Scientist: The target is a bacterial cupin type-2 domain-containing protein: MKINHSSHEANRTEMEASMFHVIPRSEQKQSPNRTILFEGGRYGAPISLFLMDAEPGQGPALHVHPYPETWIVHSGEAEFTVGEQTIKGEAGDIIVVDPETPHRFVNTGTTRLEMTCIHASDHVIQTWL

The starting antibody Fv, numbered sequentially along each chain, is: VH: QVQLQQSGPRLVRPSQTLSLTCAISGDPNSILSYPWSWIRQSPSRGLEWLGRTLPFLPQKNEYAVSVKSRITVNPDTSRNQFTLQLNSVTPEDTALYYCARLGPGTLKHGENYWGQGTLVTVSS VL: QSALTQPASVSGSPGQSITISCTGTSSILRFSLSYTWYQQHPDKAPKVLLYMVSRRSSGVSSRFSGSKSGNTASLTISGLQAEDQADYHCSSVADSNEIVFGGGTKLTVL

In silico complex, binder last:
Amino acid sequence: MKINHSSHEANRTEMEASMFHVIPRSEQKQSPNRTILFEGGRYGAPISLFLMDAEPGQGPALHVHPYPETWIVHSGEAEFTVGEQTIKGEAGDIIVVDPETPHRFVNTGTTRLEMTCIHASDHVIQTWL
Amino acid sequence: QVQLQQSGPRLVRPSQTLSLTCAISGDPNSILSYPWSWIRQSPSRGLEWLGRTLPFLPQKNEYAVSVKSRITVNPDTSRNQFTLQLNSVTPEDTALYYCARLGPGTLKHGENYWGQGTLVTVSS
Amino acid sequence: QSALTQPASVSGSPGQSITISCTGTSSILRFSLSYTWYQQHPDKAPKVLLYMVSRRSSGVSSRFSGSKSGNTASLTISGLQAEDQADYHCSSVADSNEIVFGGGTKLTVL
Repeated sequence: MKINHSSHEANRTEMEASMFHVIPRSEQKQSPNRTILFEGGRYGAPISLFLMDAEPGQGPALHVHPYPETWIVHSGEAEFTVGEQTIKGEAGDIIVVDPETPHRFVNTGTTRLEMTCIHASDHVIQTWL
Repeated sequence: QVQLQQSGPRLVRPSQTLSLTCAISGDPNSILSYPWSWIRQSPSRGLEWLGRTLPFLPQKNEYAVSVKSRITVNPDTSRNQFTLQLNSVTPEDTALYYCARLGPGTLKHGENYWGQGTLVTVSS
Repeated sequence: QSALTQPASVSGSPGQSITISCTGTSSILRFSLSYTWYQQHPDKAPKVLLYMVSRRSSGVSSRFSGSKSGNTASLTISGLQAEDQADYHCSSVADSNEIVFGGGTKLTVL
């Protein structure tokens, strides 16, 4: 077993073996609205994440994935569209969306919406509708 | 009401870069939430989707394979605009160019929005 | 060659129903909720009629309906009217995640 304390500065191709990886904040890719994407494929992890920090009225357009997606609401409130359903979500909620189900969400509150979106895939596959 | 207004040159010389701008009005948060596309139309090829920018998501621009080596679509969120750059044009790139927000974005209203179109001629 | 095939033209008389087909090749995603139909009059941008196979855009008449069987989407226009004379385009999503348009269908109202 090797513990590689220097691996937090490395991309996946610099290390032959590692027990863990650290992705420093400065290496995390961020959209103009502060969305962060992590794709686990580079690290042998079978999931990908969006870390969402959406202003009131913001949210992704309607789309689908060939895999399930799980939403964790950390703070704020949102309206979720899942298939033909519209549901309200708030801090503490966990929502699971089945593969090939049209979905989106939008921040319907007055504060920032903080969510984690977990994709059951080592890279993001999105089809916009 | 979302409205798309296009601007850019109508004549471009072969081997140059075609550059068009699409200005979005009527919803100041709209550019960040939706994918924004460029499409072109010609008698010989019909409608062709060229690519889109996805500013809500980090580094998720997508391009048609046929133009992938020559195209860039960039958002300018501070000016509520997005642009098309198509490098190394030939006369086969002569077409009516549209910017658009394709797809409904939601289930309820099912609308999309198109710019007015810009006829671009590529000739020497 | 487009991955979506439409007939080049169709015609009908006022009051009749017509159907325009849009057939995808194997390169169109099997999940085909992305079939979209557009109407385009001369000198105008396309206008969406139907999205997600069968959902009507806001303000679109119920005379326009859509369905899908296998890789073929269909647009049906019932009670044909003179103003329905236009070009009709379908679109969907290819395996490459690109949006693909059919070649278009010119509808003539006789």

Colleague: All structures and effects on binding here are a prediction model's plausible estimates, not measurements.

Scientist: What does heavy-chain L57N do?

Colleague: Predicted binding stays about the same, so the starting design remains our template. Leucine rests against target F50, while asparagine only grazes target L37, and heavy-chain Q59 loses its hydrogen bond to target K29. Apparently neither lost contact contributes much.

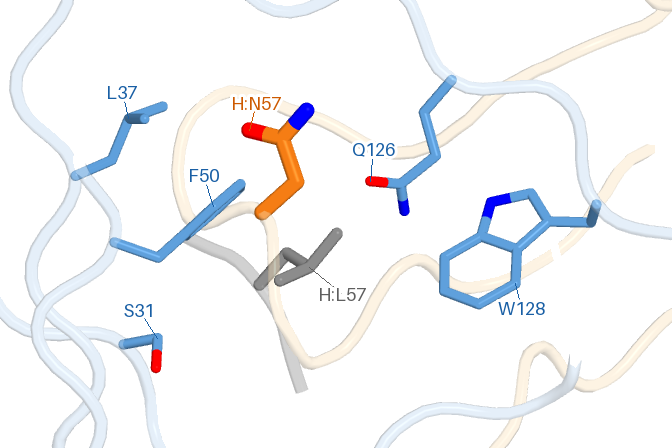
Heavy-chain L57N, with the old side chain gray, the new one orange, and target S31, L37, F50, Q126 and W128 blue. Here and below, any dashes link polar atoms that lie close in one sampled model; the text follows the consensus of the predictions, so the two can differ.

Scientist: And heavy-chain G105Y?

Colleague: That candidate is predicted to bind far more weakly, so glycine stays. Its backbone, in CDR-H3, hydrogen-bonds to target R104 and the backbone of target L62. With tyrosine, the complex cannot be placed reliably, so crowding by the ring is only a possible explanation.

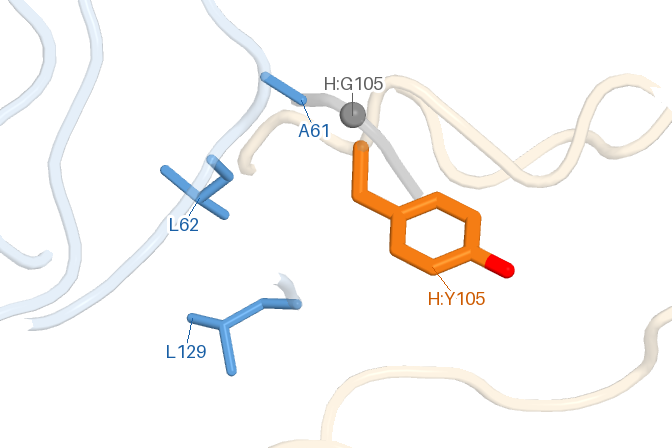
Heavy-chain G105Y with target A61, L62 and L129.

Scientist: What about heavy-chain L57F?

Colleague: It is predicted to strengthen binding, and this candidate becomes the template. Where leucine meets only target F50, phenylalanine also reaches target P60, Q126 and W128. The broad ring probably fills a largely nonpolar hollow beside CDR-H2 that leucine and asparagine leave partly empty.

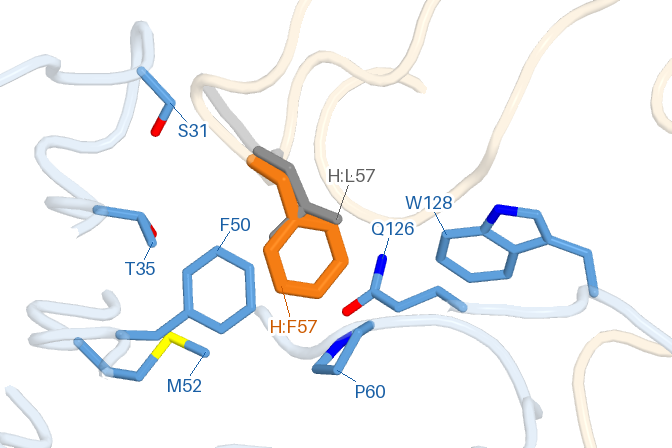
Heavy-chain L57F among target F50, M52, P60, Q126 and W128.

Scientist: Suppose we combine heavy-chain P58V and L107N.

Colleague: The pair is predicted to weaken binding greatly, and neither is kept. Proline lies against target K29, Q30, S31, T35, I36, L37 and F50, of which valine retains just K29 and S31. Heavy-chain F56 also loses its backbone hydrogen bonds, suggesting that proline's rigidity shapes the loop. At 107, leucine's packing against target L62 and E84 gives way to glancing contacts. Either mutation could be responsible.

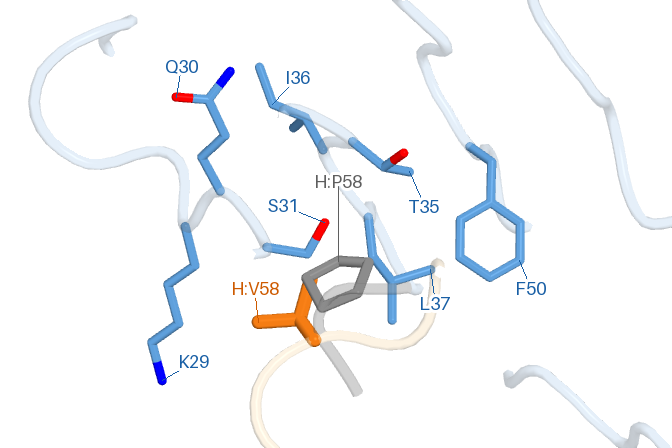
Heavy-chain P58V beside target K29, Q30, S31, T35, I36, L37 and F50.

Scientist: How do heavy-chain F57S and Q59F fare together?

Colleague: Much weaker binding is predicted, so the template stands. Serine gives up the ring's contacts and merely brushes target S31 and L37. The new F59 reaches target V124, where glutamine has no lasting contact, but heavy-chain S33 and F56 lose hydrogen bonds. A ring at 59 seemingly cannot replace one at 57.

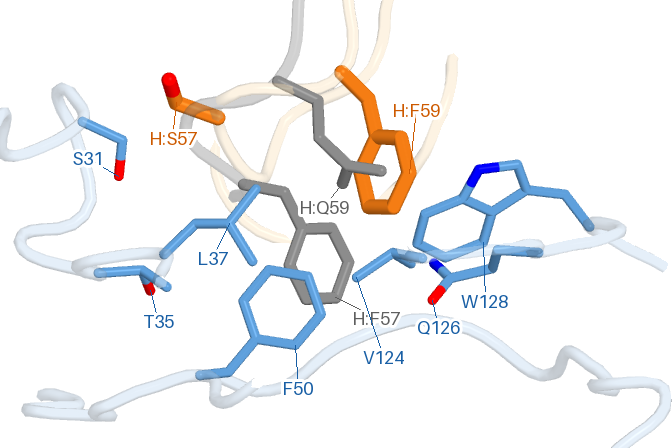
Heavy-chain F57S and Q59F with target S31, L37, F50, V124 and W128.

Scientist: What happens with heavy-chain P35M plus light-chain F31H?

Colleague: This candidate is predicted to bind more weakly and is set aside. Both proline and methionine touch target W128, and neither residue at light-chain 31 holds a steady contact. However, heavy-chain S33 and Y34 lose their grip on target G59 and A61. Replacing the neighboring proline may shift CDR-H1, though its effect isn't isolated.

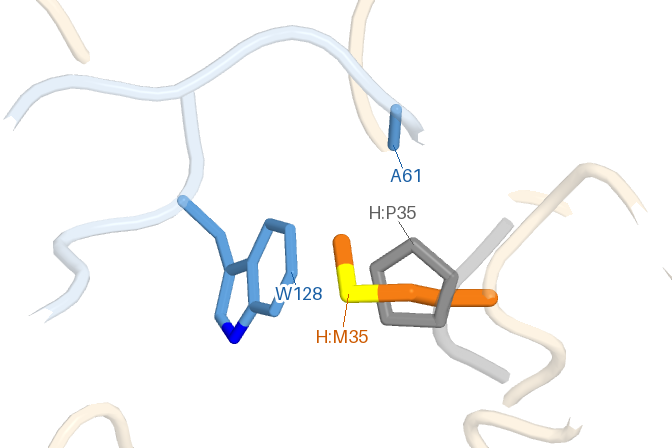
Heavy-chain P35M with target A61 and W128.

Scientist: And light-chain F31Y alone?

Colleague: It leaves predicted binding essentially unchanged, and the template keeps phenylalanine. Neither ring engages the target consistently here, so the added hydroxyl presumably has little to act on.

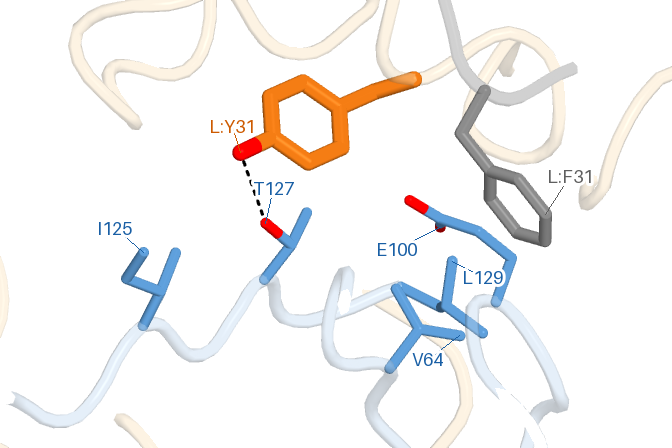
Light-chain F31Y with target V64, E100 and T127.

Scientist: What about heavy-chain F57L with light-chain M52Y?

Colleague: Together they are predicted to weaken binding, so both are dropped. Leucine keeps target F50 but loses P60, Q126 and W128, undoing the earlier gain. Light-chain methionine nestles against target P102 and L129, which the stiffer tyrosine hardly reaches. Losing F57 could explain the result, leaving tyrosine's share uncertain.

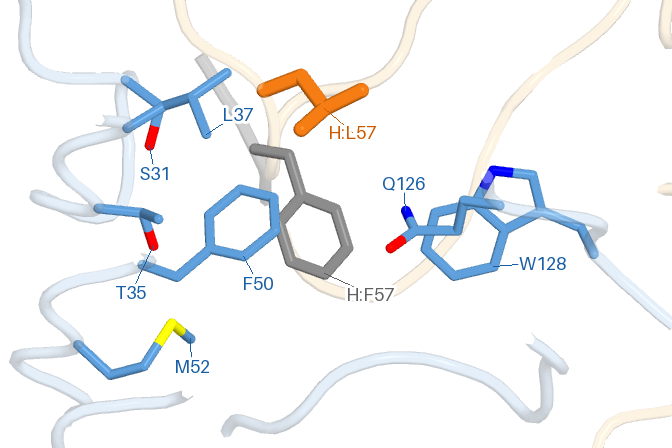
Heavy-chain F57L among target F50, M52, Q126 and W128.

Scientist: How about heavy-chain P55S and Q59T?

Colleague: This candidate is predicted to bind more tightly and takes over as the template. Proline only skims target S31, P32 and N33, whereas serine settles against P32. Threonine meets target F50, where glutamine has no stable partner, and its methyl group may suit that aromatic surface. Heavy-chain L32 and F56 gain contacts with target N33 and Q58, respectively, although heavy-chain P58 loses target I36. This comparison cannot divide the credit.

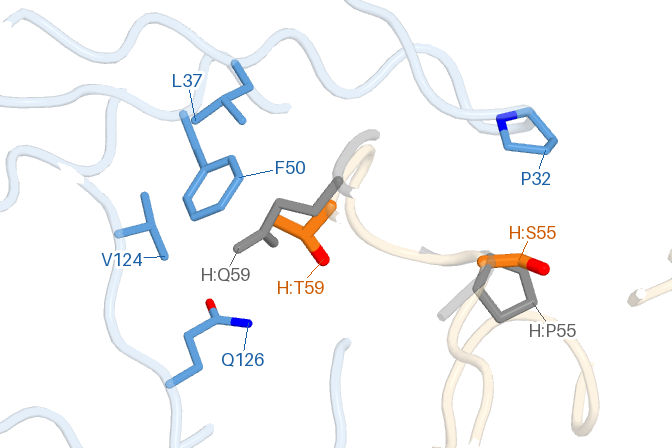
Heavy-chain P55S and Q59T with target P32, L37, F50, V124 and Q126.

Scientist: What do heavy-chain F57Y and G105Y do together?

Colleague: They are predicted to weaken binding sharply, and the template is unchanged. Y57 hydrogen-bonds to target Q126 but loses phenylalanine's contacts with target M52 and P60. Y105 lies against target R104 and hydrogen-bonds to it, but lacks glycine's backbone bond to target L62. Since G105Y alone is already very unfavorable, we can't say that Y57 is harmful.

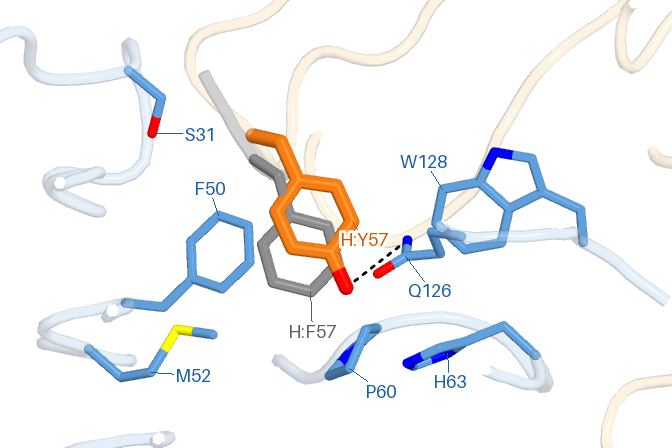
Heavy-chain F57Y among target F50, M52, P60, Q126 and W128.

Scientist: And heavy-chain F56Y with light-chain S34E?

Colleague: The prediction is far weaker binding, so neither carries forward. Y56 loses phenylalanine's contact with target M52 and its backbone hydrogen bond to target S31, perhaps because the hydroxyl displaces the ring. Light-chain serine just grazes target L129, while glutamate presses against target V64 and T127. Putting a charge beside valine could also be costly.

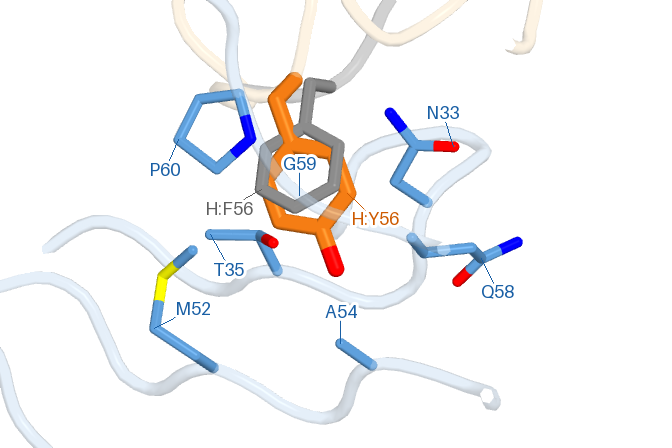
Heavy-chain F56Y with target N33, T35, M52, Q58, G59 and P60.

Scientist: What about heavy-chain Y34R and T106R?

Colleague: That candidate is predicted to bind much more weakly, so we keep the template. Tyrosine covers target A61, while R34 finds no steady partner, and heavy-chain S33 loses its hydrogen bond to target G59. R106 touches target R104, as threonine does, but brings like charges together. Lost packing and repulsion are both plausible causes.

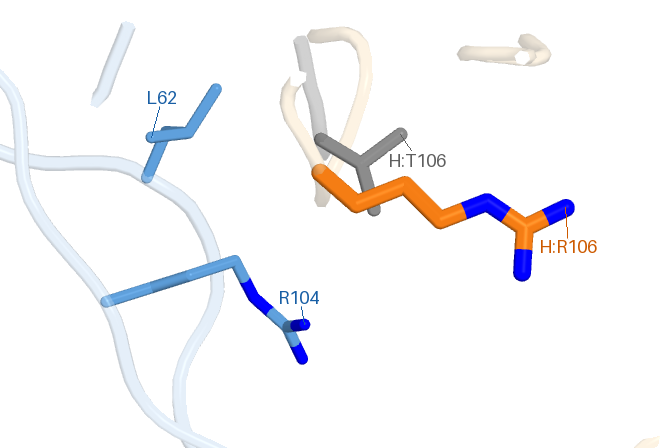
Heavy-chain T106R beside target L62 and R104.

Scientist: Suppose heavy-chain F57L comes with light-chain F31D.

Colleague: Binding is predicted to weaken greatly, and both are discarded. Here leucine retains target F50, M52, P60 and W128, losing only Q126. Light-chain F31 touches target T127 in this template, and aspartate gives that up. Contacts also rearrange along CDR-H1, where heavy-chain P35 leaves target W128. The local losses alone don't clearly explain so large a drop.

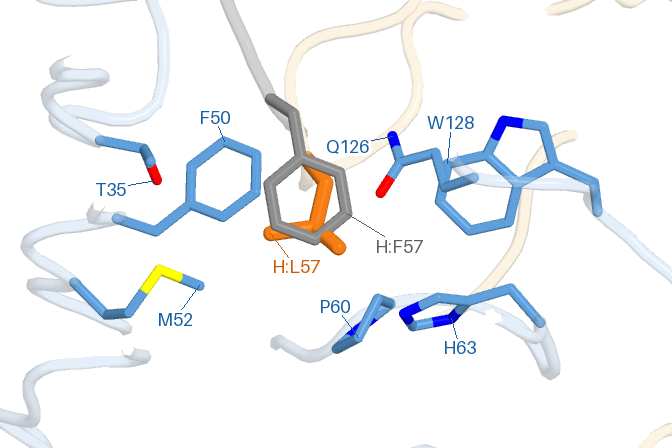
Heavy-chain F57L with target F50, M52, P60, Q126 and W128.

Scientist: What does heavy-chain T59Q do by itself?

Colleague: It is predicted to weaken binding, so threonine stays. Glutamine trades packing against target F50 for a hydrogen bond to target Q126, and light-chain V93 loses target T127. This isolates a benefit of threonine when heavy-chain S55 is present. Compact packing may be worth more here than a flexible side chain's hydrogen bond, which must compete with water.

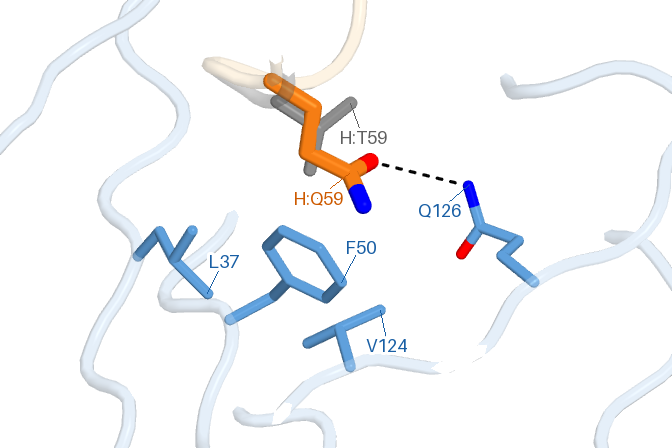
Heavy-chain T59Q with target L37, F50, V124 and Q126.

Scientist: And light-chain R30Y with light-chain Y35L?

Colleague: This candidate is predicted to bind more tightly and becomes the template. In CDR-L1, arginine's salt bridge to target E100 gives way to a ring lying across target V64, E100 and T127. Neither residue at 35 makes a lasting target contact, though an indirect effect is possible. Light-chain L33 gains target L129 and heavy-chain L107 gains target G83, while heavy-chain G105 loses its hydrogen bonds and heavy-chain T106 leaves target R104. Broader packing may outweigh those losses, but the credit belongs to the pair.

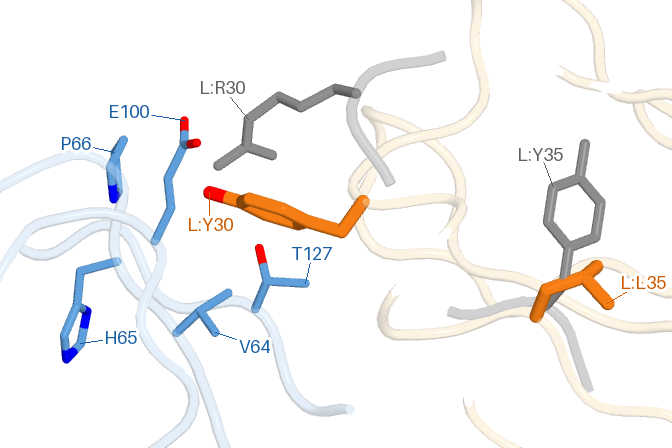
Light-chain R30Y and Y35L, with the old binder laid onto the new pose, beside target V64, H65, P66, E100 and T127.

Scientist: Which design comes out best overall?

Colleague: The one carrying heavy-chain P55S, L57F and Q59T with light-chain R30Y and Y35L. It is predicted to bind far more tightly than the start, with a confidently modelled interface. Its sequence is: VH: QVQLQQSGPRLVRPSQTLSLTCAISGDPNSILSYPWSWIRQSPSRGLEWLGRTLSFFPTKNEYAVSVKSRITVNPDTSRNQFTLQLNSVTPEDTALYYCARLGPGTLKHGENYWGQGTLVTVSS VL: QSALTQPASVSGSPGQSITISCTGTSSILYFSLSLTWYQQHPDKAPKVLLYMVSRRSSGVSSRFSGSKSGNTASLTISGLQAEDQADYHCSSVADSNEIVFGGGTKLTVL

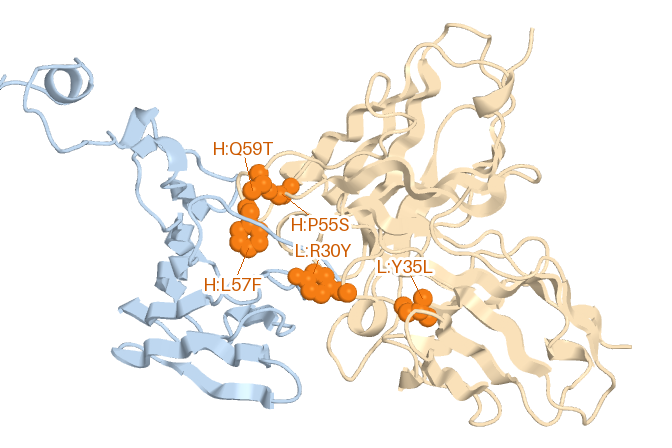
The whole final complex, with the target pale blue, the binder pale orange, and side chains that differ from the start as orange spheres.

Scientist: So what does this target want from a binder?

Colleague: The predictions favor a nonpolar core in CDR-H2. Heavy-chain F57 has the clearest support, its ring meeting target F50, M52, P60, Q126 and W128. Heavy-chain F56 and P58 flank it with aromatic packing and a rigid backbone, though their replacements appear only in pairs. At heavy-chain 59, threonine is favored over glutamine alongside S55, even though neither T59 nor S55 is a steady contact in the final complex.

Around that core, heavy-chain S33 hydrogen-bonds to target G59 and A61, heavy-chain Y34 and P35 cover target A61 and W128, and heavy-chain L107 supplies nonpolar packing near target P102. Light-chain Y30, favored together with L35, offers an aromatic face. Light-chain R55 pairs with target E84, and light-chain N97 hydrogen-bonds to target Q126 and T127, though no candidate varies them.

The predictions argue against shrinking heavy-chain F57 or putting tyrosine at heavy-chain 105. Glycine may matter there for its size or flexibility, since the final design does without its hydrogen bonds. More tentatively, because the evidence comes from paired mutations, they disfavor new charges at heavy-chain 34 and 106 and at light-chain 31 and 34.